Recognition of a Caldivirga DUF104 protein by a nanobody

A surface that mixes hydrocarbon with charge poses a particular problem: a partner must cover the nonpolar groups without cutting the charged ones off from water or a hydrogen-bonding partner. The site on the DUF104 domain-containing protein from Caldivirga is of this kind, with tryptophans, leucines and valines set among glutamates and arginines.

Target sequence: MLVVSVSYDKLRRVASSHPAYRLIEEGDRVEVLFYPPTEDSASSTSDFERDYSETVVRIIGVRRGDVVEFTEAFVERGNERRRLSLDELELWVNEIEWLA

Starting nanobody (VHH): QVQLQESGGGLVQAGGSLRLSCTTSGFKLRVYSYSWFRQAPGEEREFVGAIEWSDGRTYYADSVKGRFTISRDNAKNTFYLQMNSLKTEDTAVYYCAALGYDEDSPSPLSLGFYWGQGTQVTVSS

Modelled complex:
């Protein structure tokens, strides 16, 4: 299986400096969450979060020393999800790398 | 039906300039970032640069820093790559990609990357 990796330090910098990104760690398991902002409430807000329509990208990997190796990702909304292809996962990891 | 459309490619002499454009076609895409990639025959796709939607921050590969500039026109949902001081090694098919959300899709899972067919840039000596 092809592995896509990123520096752990870069990942932490992105999560701390970009409010749309969150980093979750449990042991060696690492998850990166992307919460897309919306413009639906142009007059009021704030990134609007919809109850049932809220979408998150979850990118899942394992920390191995100074790097995190990602193996799968999903776009999730409510109880539904779509598994990302390897091409999409690579684009997401490249996006994280550039933001750092 | 969701597809980006690149334009502005062509033949140019080394040292010259080209401006590439990237637009959506036939739908409304809410974009969070735009990226440019390029691929020469027999080579892997290479990152060129990107712009983040929220603050307009730009990022560039080392091979193009100082020569290429990315900008966007929010009113037209158009994303640009200005290429100056072109070199023969810049010859490639240039692709734009967008991280975004298809506003016309009934699916809540349309968030993802969208890309186009590419536009050829050929730099002659």
């Amino acid at each position: 299986m092809l592995v896509v990796s990123v520096s752990y330090d870069k990942l932490r910098r992105v999560a701390s400096s970009h409010p749309a990104y969150r980093l979750i760690e449990e042991g060696d398991r690492v998850e990166v969450l992307f919460y897309p902002p919306t413009e639906d409430s142009a007059s009021s807000t704030s990134d609007f979060e919809r109850d049932y329509s809220e979408t998150v990208v979850r990118i899942i990997g394992v920390r191995r020393g100074d790097v995190v190796e990602f193996t799968e990702a999903f776009v999730e909304r409510g109880n539904e999800r779509r598994r990302l292809s390897l091409d999409e996962l690579e684009l997401w990891v490249n996006e994280i790398e550039w933001l750092a | 039906q969701v597809q980006l459309q690149e334009s502005g490619g062509g033949l140019v002499q080394a040292g010259g300039s080209l401006r590439l454009s990237c637009t959506t076609s036939g739908f409304k895409l809410r974009v969070y970032s735009y990226s440019w990639f390029r691929q020469a025959p027999g080579e892997e796709r290479e990152f060129v640069g990107a712009i983040e939607w929220s603050d307009g921050r730009t990022y560039y590969a080392d091979s193009v820093k100082g020569r290429f500039t990315i900008s966007r026109d929010n009113a037209k949902n158009t994303f640009y790559l200005q290429m100056n001081s072109l070199k023969t090694e810049d010859t490639a098919v240039y692709y734009c990609a967008a991280l975004g959300y298809d506003e016309d899709s009934p699916s809540p899972l349309s968030l993802g990357f969208y890309w186009g067919q590419g536009t050829q840039v050929t730099v002659s000596s």

All structures and outcomes described here are computed predictions, and none has been measured. Numbering is sequential along each chain and follows no antibody scheme.

At the start, the binder's Phe37, Phe47, Tyr59 and Phe113 face a helical stretch of the target running from Leu91 to Leu99. Its first complementarity-determining region (CDR1) meets the target loop around Pro37, and CDR3 reaches the target strands bearing Phe34, Val75 and Arg82. Each variant is made from, and compared with, the best design so far, called the parent.

1. Arg30Lys/Arg57Thr/Leu99Lys/Leu109Pro is predicted to be strongly deleterious. In the parent, binder Arg30 forms a salt bridge with target Glu39, and binder Arg57 only grazes target His18. In CDR3, Leu99 rests against target Phe34 and Trp92, while Leu109 lies along the target strands from Val75 to Arg82. A lysine charge between aromatic rings could be costly, but the variant cannot be placed reliably, and no single change can be blamed.

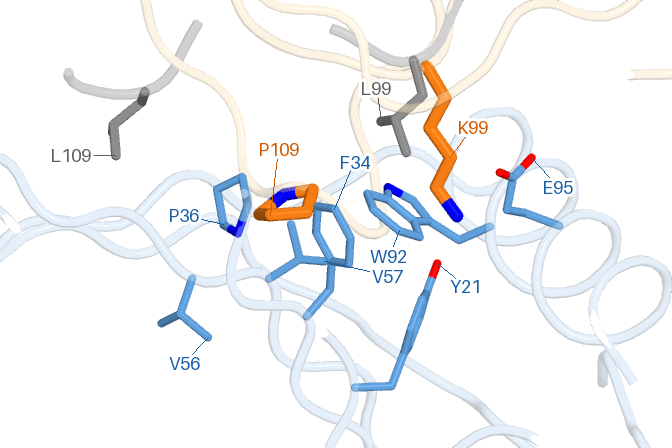
Leu109Pro and Leu99Lys, with the variant laid onto the parent's pose near target Phe34, Pro36 and Trp92; old side chains are gray, new ones orange and target residues blue. These views use one predicted model apiece and draw its polar contacts as dashes; the text goes by what most predictions agree on, which may be fewer bonds.

2. Lys28Thr is predicted to be beneficial. Neither residue at this CDR1 position holds a lasting contact with the target, so local chemistry does not explain the result. Elsewhere, binder Ser33 and Glu52 gain contact with target Trp98 and binder Trp115 with target Asp87, while binder Tyr59 leaves target Leu99. This variant becomes the parent.

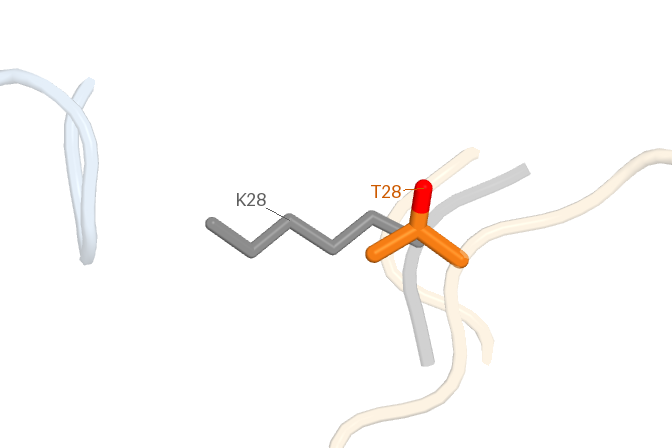
Lys28Thr, with no target residue near enough to draw.

3. For Tyr59Ile/Pro106Glu/Pro108Gln/Leu109Glu, the predicted effect is strongly deleterious. The parent's Tyr59, in CDR2, leans on target Trp98. In CDR3, Pro106 brushes target Arg50, Pro108 meets target Arg77, and Leu109 covers target Val75 and its neighbours. No dependable binding geometry emerges for the variant. Removing two prolines may loosen the loop, and glutamate may suit the valine poorly, but these effects are not separated.

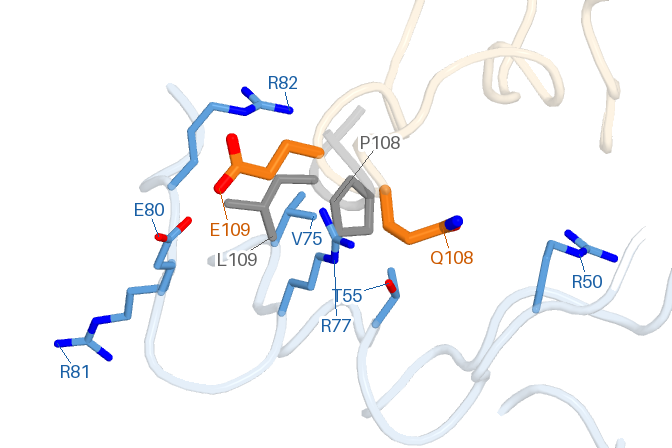
Leu109Glu and Pro108Gln beside target Val75, Arg77, Glu80 and Arg82.

4. Pro108Ile/Phe113Leu is predicted to be highly deleterious. Phe113, in the parent's CDR3, lies against target Glu88, Leu91, Trp92 and Glu95, with a hydrogen bond from its backbone to that glutamate at position 88. Binder Pro108 touches target Arg77. The variant's position on the target is uncertain. Both replacements are nonpolar, which suggests that hydrophobicity alone is insufficient at one or both positions.

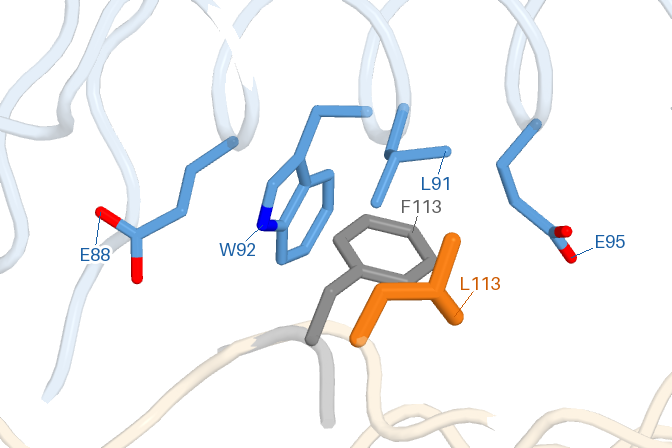
Phe113Leu among target Glu88, Leu91, Trp92 and Glu95.

5. Val31Thr/Tyr101Thr/Glu103Leu/Leu111Val has a beneficial predicted effect. Position 31 in CDR1 has no steady contact before or after. In CDR3, residue 101 gives up target Pro36 and Tyr52, and residue 103 loses its backbone hydrogen bond to target Arg50. Binder Val111 keeps the leucine's contacts with target Pro36 and Val57 and its backbone bond to target Arg82, but drops target Phe34, Thr55 and Val75. Although binder Leu99 gains target Glu95, contacts are mostly lost and do not explain the improvement. All four changes pass into the new parent.

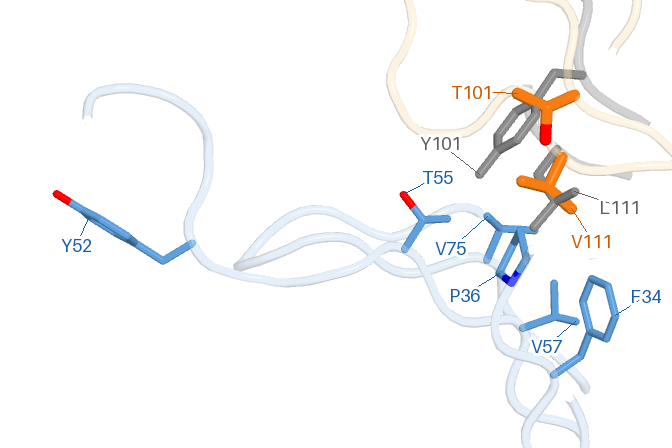
Leu111Val and Tyr101Thr with target Phe34, Pro36, Tyr52 and Val57.

6. Gly100Ala/Thr101Tyr/Ser110Pro/Val111Ile, all in CDR3, is predicted to be strongly deleterious. Binder Tyr101 regains target Tyr52, and binder Ile111 adds target Phe34 and Val75, while positions 100 and 110 remain without steady contacts. However, binder Leu109 loses its backbone hydrogen bond to target Arg82, binder Pro108 moves from target Arg77 to Glu80, and binder Phe113 leaves target Glu95. The changes together may distort the loop enough to outweigh the added packing.

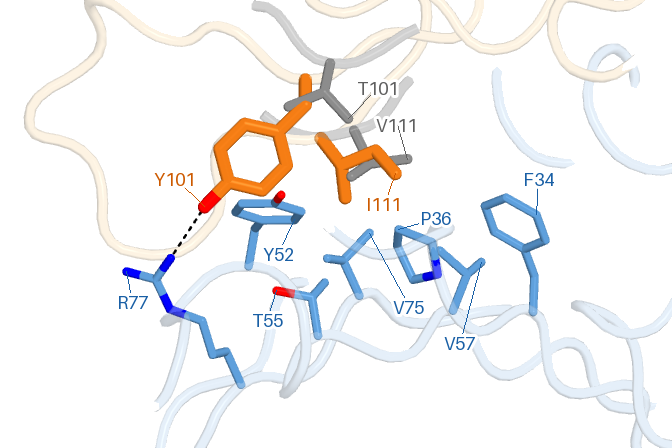
Val111Ile and Thr101Tyr near target Phe34, Tyr52, Val57 and Val75.

7. Phe113Ile alone is predicted to be severely deleterious. The parent's ring spans target Leu91, Trp92 and Glu95, whereas isoleucine touches target Glu88 and Leu91. A shorter, branched side chain apparently cannot replace the flat aromatic surface that reaches the tryptophan.

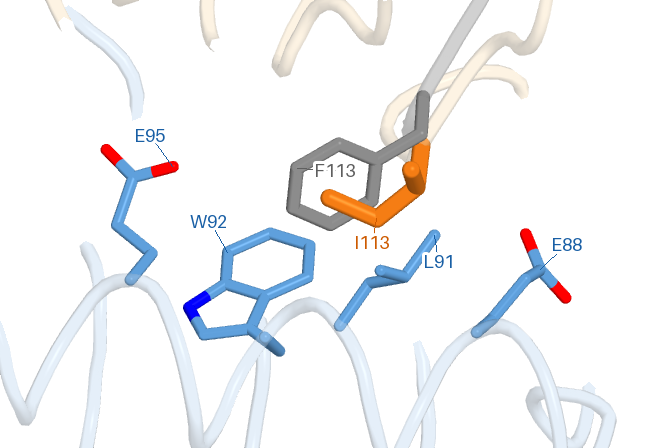
Phe113Ile with target Glu88, Leu91, Trp92 and Glu95.

8. With Arg30Trp/Ser35Trp/Tyr59Val/Phe113Asp, the prediction is strongly deleterious. In the parent's CDR1, Arg30 only skims target Pro37 and Thr38, and Ser35 has marginal contact with target Glu95 and Trp98. The variant adds bulk at both positions, shortens the side chain facing target Trp98, and puts a carboxylate where binder Phe113 meets target Glu95. It yields no trustworthy complex, so crowding, lost packing and repulsion all remain possible causes.

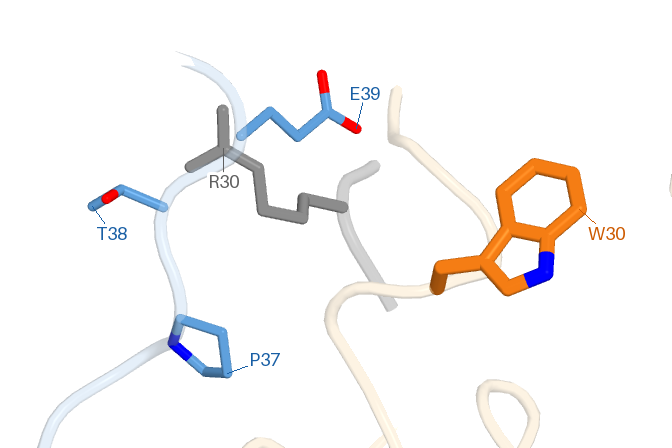
Arg30Trp, with the variant laid onto the parent's pose beside target Pro37, Thr38 and Glu39.

9. Ala50Thr/Glu52Gln/Leu109Phe/Phe113His is predicted to be highly deleterious. In CDR2, Thr50 loses the alanine's contact with target Trp98, and Gln52 keeps target Leu99 but lacks the hydrogen bond to target His18. Binder Tyr59 also leaves the tryptophan. In CDR3, Phe109 gives up target Glu76 and Arg77, His113 gives up target Glu95, and residues 109 and 111 both lose their backbone bonds to target Arg82. These scattered losses cannot be assigned to one change.

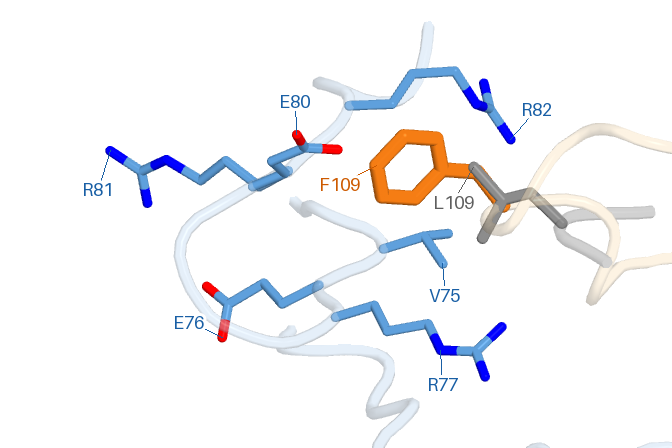
Leu109Phe against target Val75, Glu76, Arg77 and Arg82.

10. Tyr34Met/Leu103Glu is predicted to be beneficial. The first change lies in CDR1, and the second restores the starting glutamate in CDR3. Neither position engages the target steadily before or after, and binder Leu99 loses its contact with target Glu95. The contacts therefore offer no explanation, although an effect within the nanobody is possible. Both changes are carried forward.

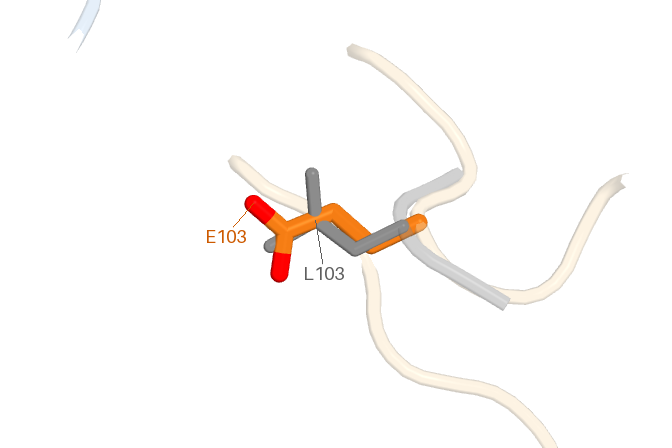
Leu103Glu, with no target residue within drawing distance.

11. Arg57Ser/Pro108Ser/Leu109Pro/Val111Phe has a strongly deleterious predicted effect. Position 57 in CDR2 stays out of steady contact. Binder Ser108 trades target Thr55 and Arg77 for a hydrogen bond to target Glu80, binder Pro109 retains the leucine's contacts, and binder Phe111 extends to target Phe34 and Trp92. The nanobody shifts, drawing its Tyr32 off target Phe34 and Pro36 and its Ser33 off target Trp98. New CDR3 contacts seem to come at the expense of CDR1.

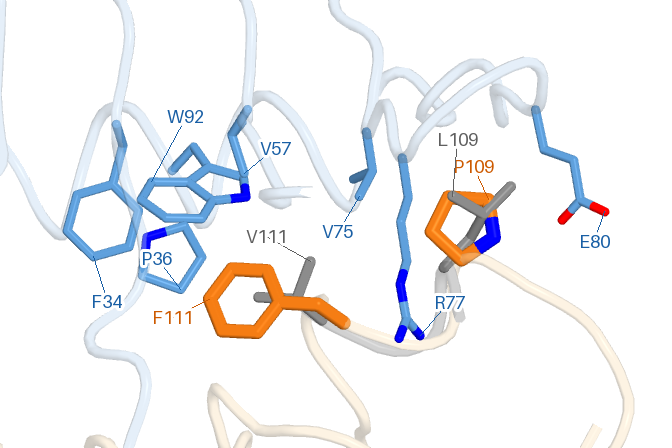
Leu109Pro and Val111Phe with target Phe34, Pro36, Val75 and Trp92.

12. Tyr32Ala is predicted to be strongly deleterious. This CDR1 tyrosine covers target Phe34, Pro36 and Pro37, whereas alanine scarcely reaches the phenylalanine. Aromatic rings pack well against both proline and other aromatic rings, so removing that surface is the likely cost. Binder Glu52 also loses contact with target Trp98.

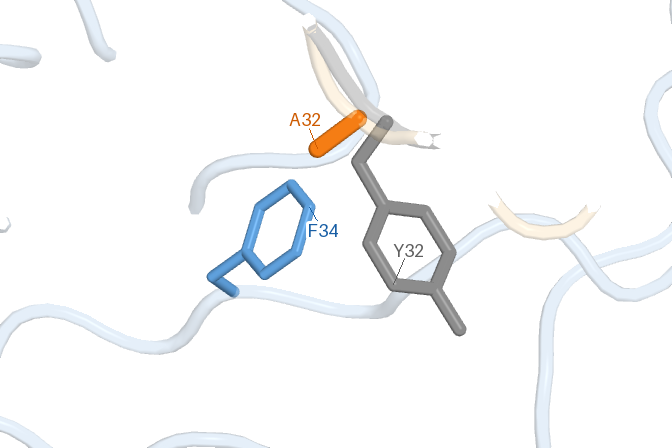
Tyr32Ala near target Phe34, with the parent laid onto the variant's pose.

13. Glu52Arg is predicted to be neutral. Either residue at this CDR2 position hydrogen-bonds to target His18 and lies against target Trp98. Arginine adds packing on the histidine and loses target Leu99. Histidine can donate or accept a hydrogen bond, which may explain why reversing the charge matters so little. The parent keeps Glu52.

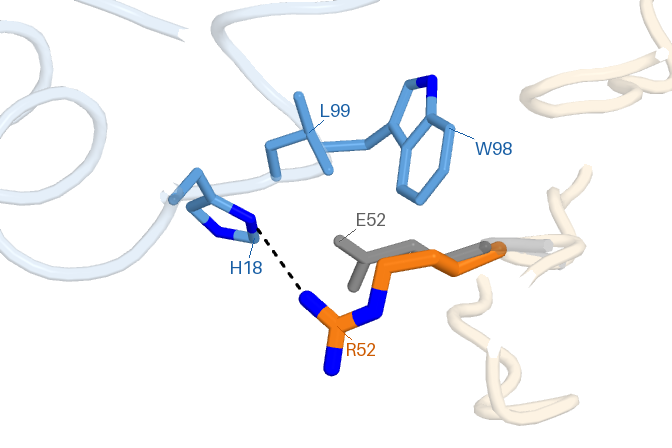
Glu52Arg beside target His18, Trp98 and Leu99.

14. On its own, Val111Phe is predicted to be deleterious. In the current parent, the valine touches target Pro36, Val57 and Val75. Phenylalanine keeps the first two and the backbone bond to target Arg82, and adds target Phe34 and Trp92. Meanwhile binder Tyr32 loses target Pro36, and binder Glu52 loses target His18 and Leu99. Despite some gains nearby, the larger ring appears to unsettle other parts of the interface.

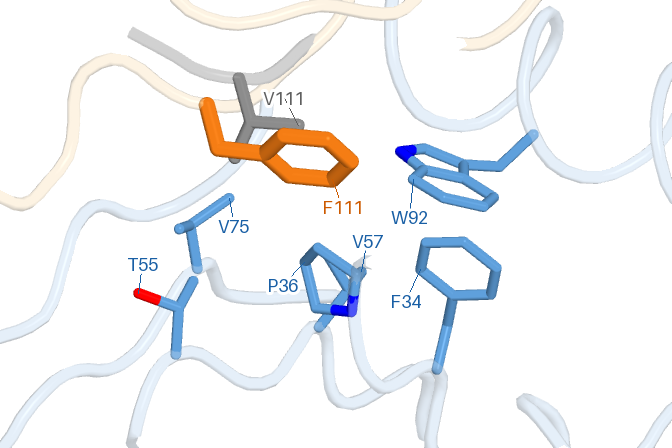
Val111Phe among target Phe34, Pro36, Val57, Val75 and Trp92.

15. For Leu109Pro alone, the predicted effect is severely deleterious. Leucine contacts target Val75, Glu76, Arg77, Glu80, Arg81 and Arg82, and its backbone hydrogen-bonds to the last. Proline retains only target Val75 and Arg82, without the bond. Charged residues have hydrocarbon stems that a leucine can cover. Since proline keeps these contacts in the shifted complex of variant 11, it can evidently make them, but perhaps not in the parent's arrangement.

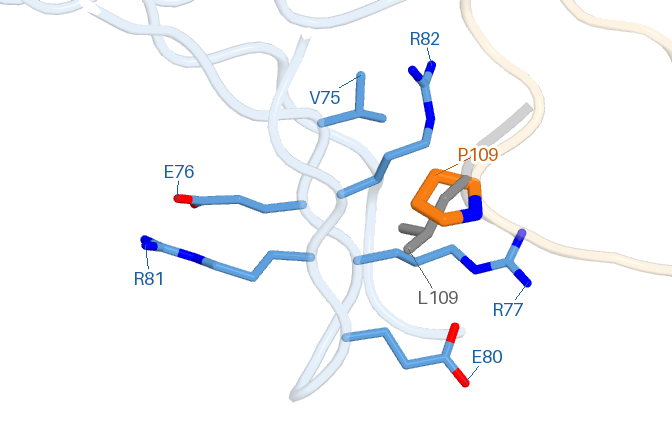
Leu109Pro alongside target Val75, Arg77, Glu80 and Arg82.

16. Leu99Asp/Pro108Tyr is predicted to be strongly deleterious. Binder Asp99 still touches target Trp92, but loses target Phe34 and brings its negative charge close to target Glu95. Binder Tyr108 keeps target Arg77 but lacks the proline's backbone hydrogen bond to target Thr55. Either change in CDR3 could contribute.

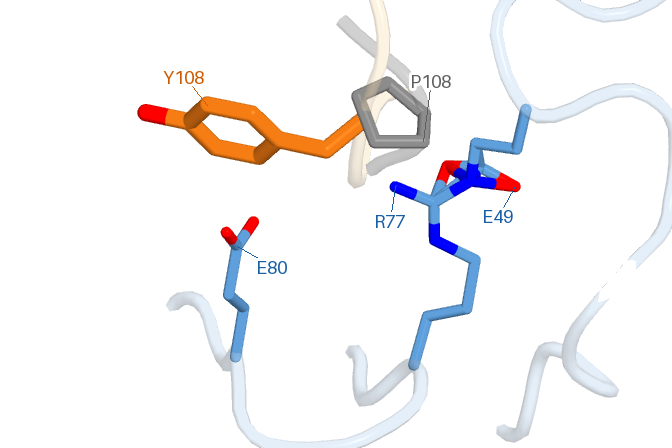
Pro108Tyr near target Glu49, Arg77 and Glu80.

17. Tyr32Phe/Ser110Gly has a deleterious predicted effect. Binder Phe32 preserves the ring's contacts with target Phe34, Pro36 and Pro37, while binder Gly110 loses the serine's faint contact with target Arg82. On either side of it, binder Leu109 leaves target Arg77 and binder Val111 leaves target Val57. Glycine may slacken CDR3, but a role for the missing tyrosine hydroxyl cannot be excluded.

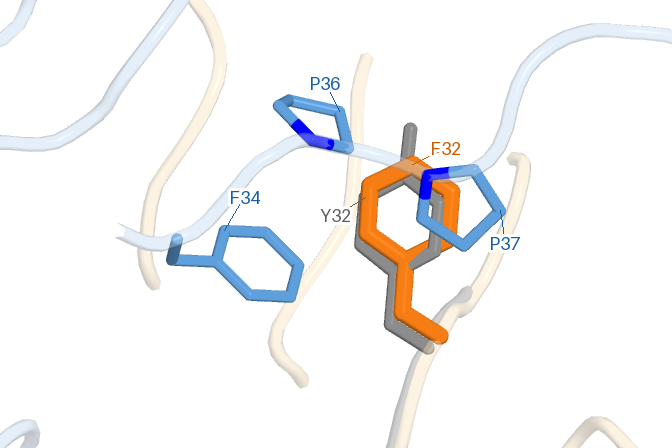
Tyr32Phe against target Phe34, Pro36 and Pro37.

18. Leu99Asp by itself is predicted to be highly deleterious. The parent's leucine rests on target Phe34 and Trp92, and the variant finds no reliable placement. This change is thus sufficient for a large penalty without the tyrosine of variant 16. The probable cause is a charge in an aromatic environment, aggravated by nearby target Glu95, a reading also consistent with the lysine in variant 1.

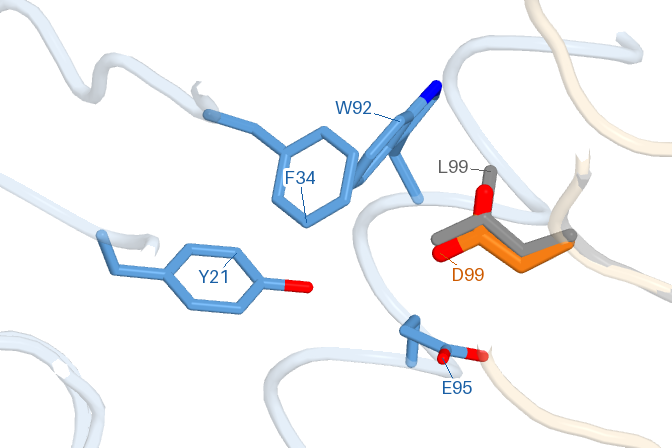
Leu99Asp, with the variant laid onto the parent's pose near target Tyr21, Phe34, Trp92 and Glu95.

19. Tyr32Phe/Pro108Glu is predicted to be deleterious. Binder Phe32 again keeps the tyrosine's contacts. Binder Glu108 touches target Tyr52 and Arg77, but forms no salt bridge and loses the backbone bond to target Thr55. As in variant 17, binder Leu109 leaves target Arg77 and binder Val111 leaves target Val57. The shared Tyr32Phe could be responsible, or each CDR3 change could disturb the loop similarly.

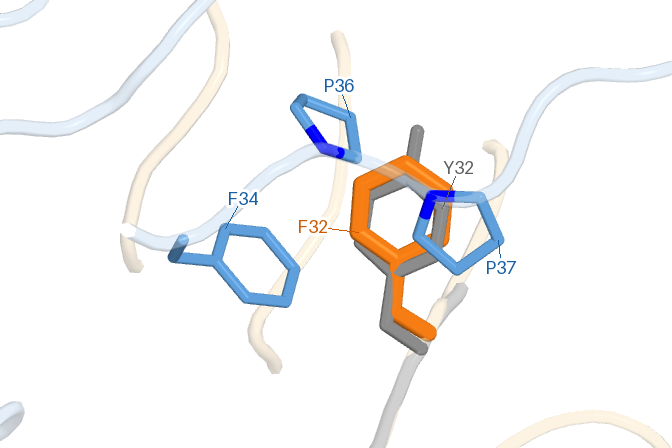
Tyr32Phe with target Phe34, Pro36 and Pro37.

The best design overall is variant 10, which is predicted to be far better than the start and has a confidently modelled interface. Its net changes are Lys28Thr/Val31Thr/Tyr34Met/Tyr101Thr/Leu111Val.

Final sequence: QVQLQESGGGLVQAGGSLRLSCTTSGFTLRTYSMSWFRQAPGEEREFVGAIEWSDGRTYYADSVKGRFTISRDNAKNTFYLQMNSLKTEDTAVYYCAALGTDEDSPSPLSVGFYWGQGTQVTVSS

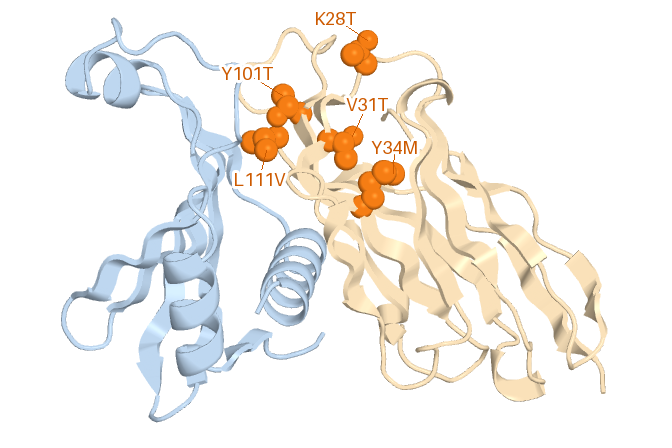
The final complex, with the target pale blue, the binder pale orange and side chains that differ from the start as orange spheres.

The predictions favor a binder with closely fitted, largely nonpolar side chains at four positions: Tyr32 against target Phe34, Pro36 and Pro37; Leu99 against target Phe34 and Trp92; Leu109 along the target strands around Val75; and Phe113 against target Leu91, Trp92 and Glu95. At each, a single replacement carries a large predicted penalty. Binder position 111 favors compact valine over phenylalanine, and the backbones of residues 109 and 111 are best kept hydrogen-bonded to target Arg82. Binder Pro108 also appears worth keeping, although it is never changed alone.

Around this core, the favored design surrounds target Trp98 with its Ser33, Phe47, Ala50, Glu52 and Tyr59. Its framework Phe37 and Trp115 cover target Leu91, and its Arg45 pairs with target Glu90. Binder position 52 accepts glutamate or arginine, each hydrogen-bonded to target His18. The predictions argue against charge at binder position 99, proline at 109, loss of the rings at 32 and 113, and bulk that wins local contacts at the expense of the rest of the interface.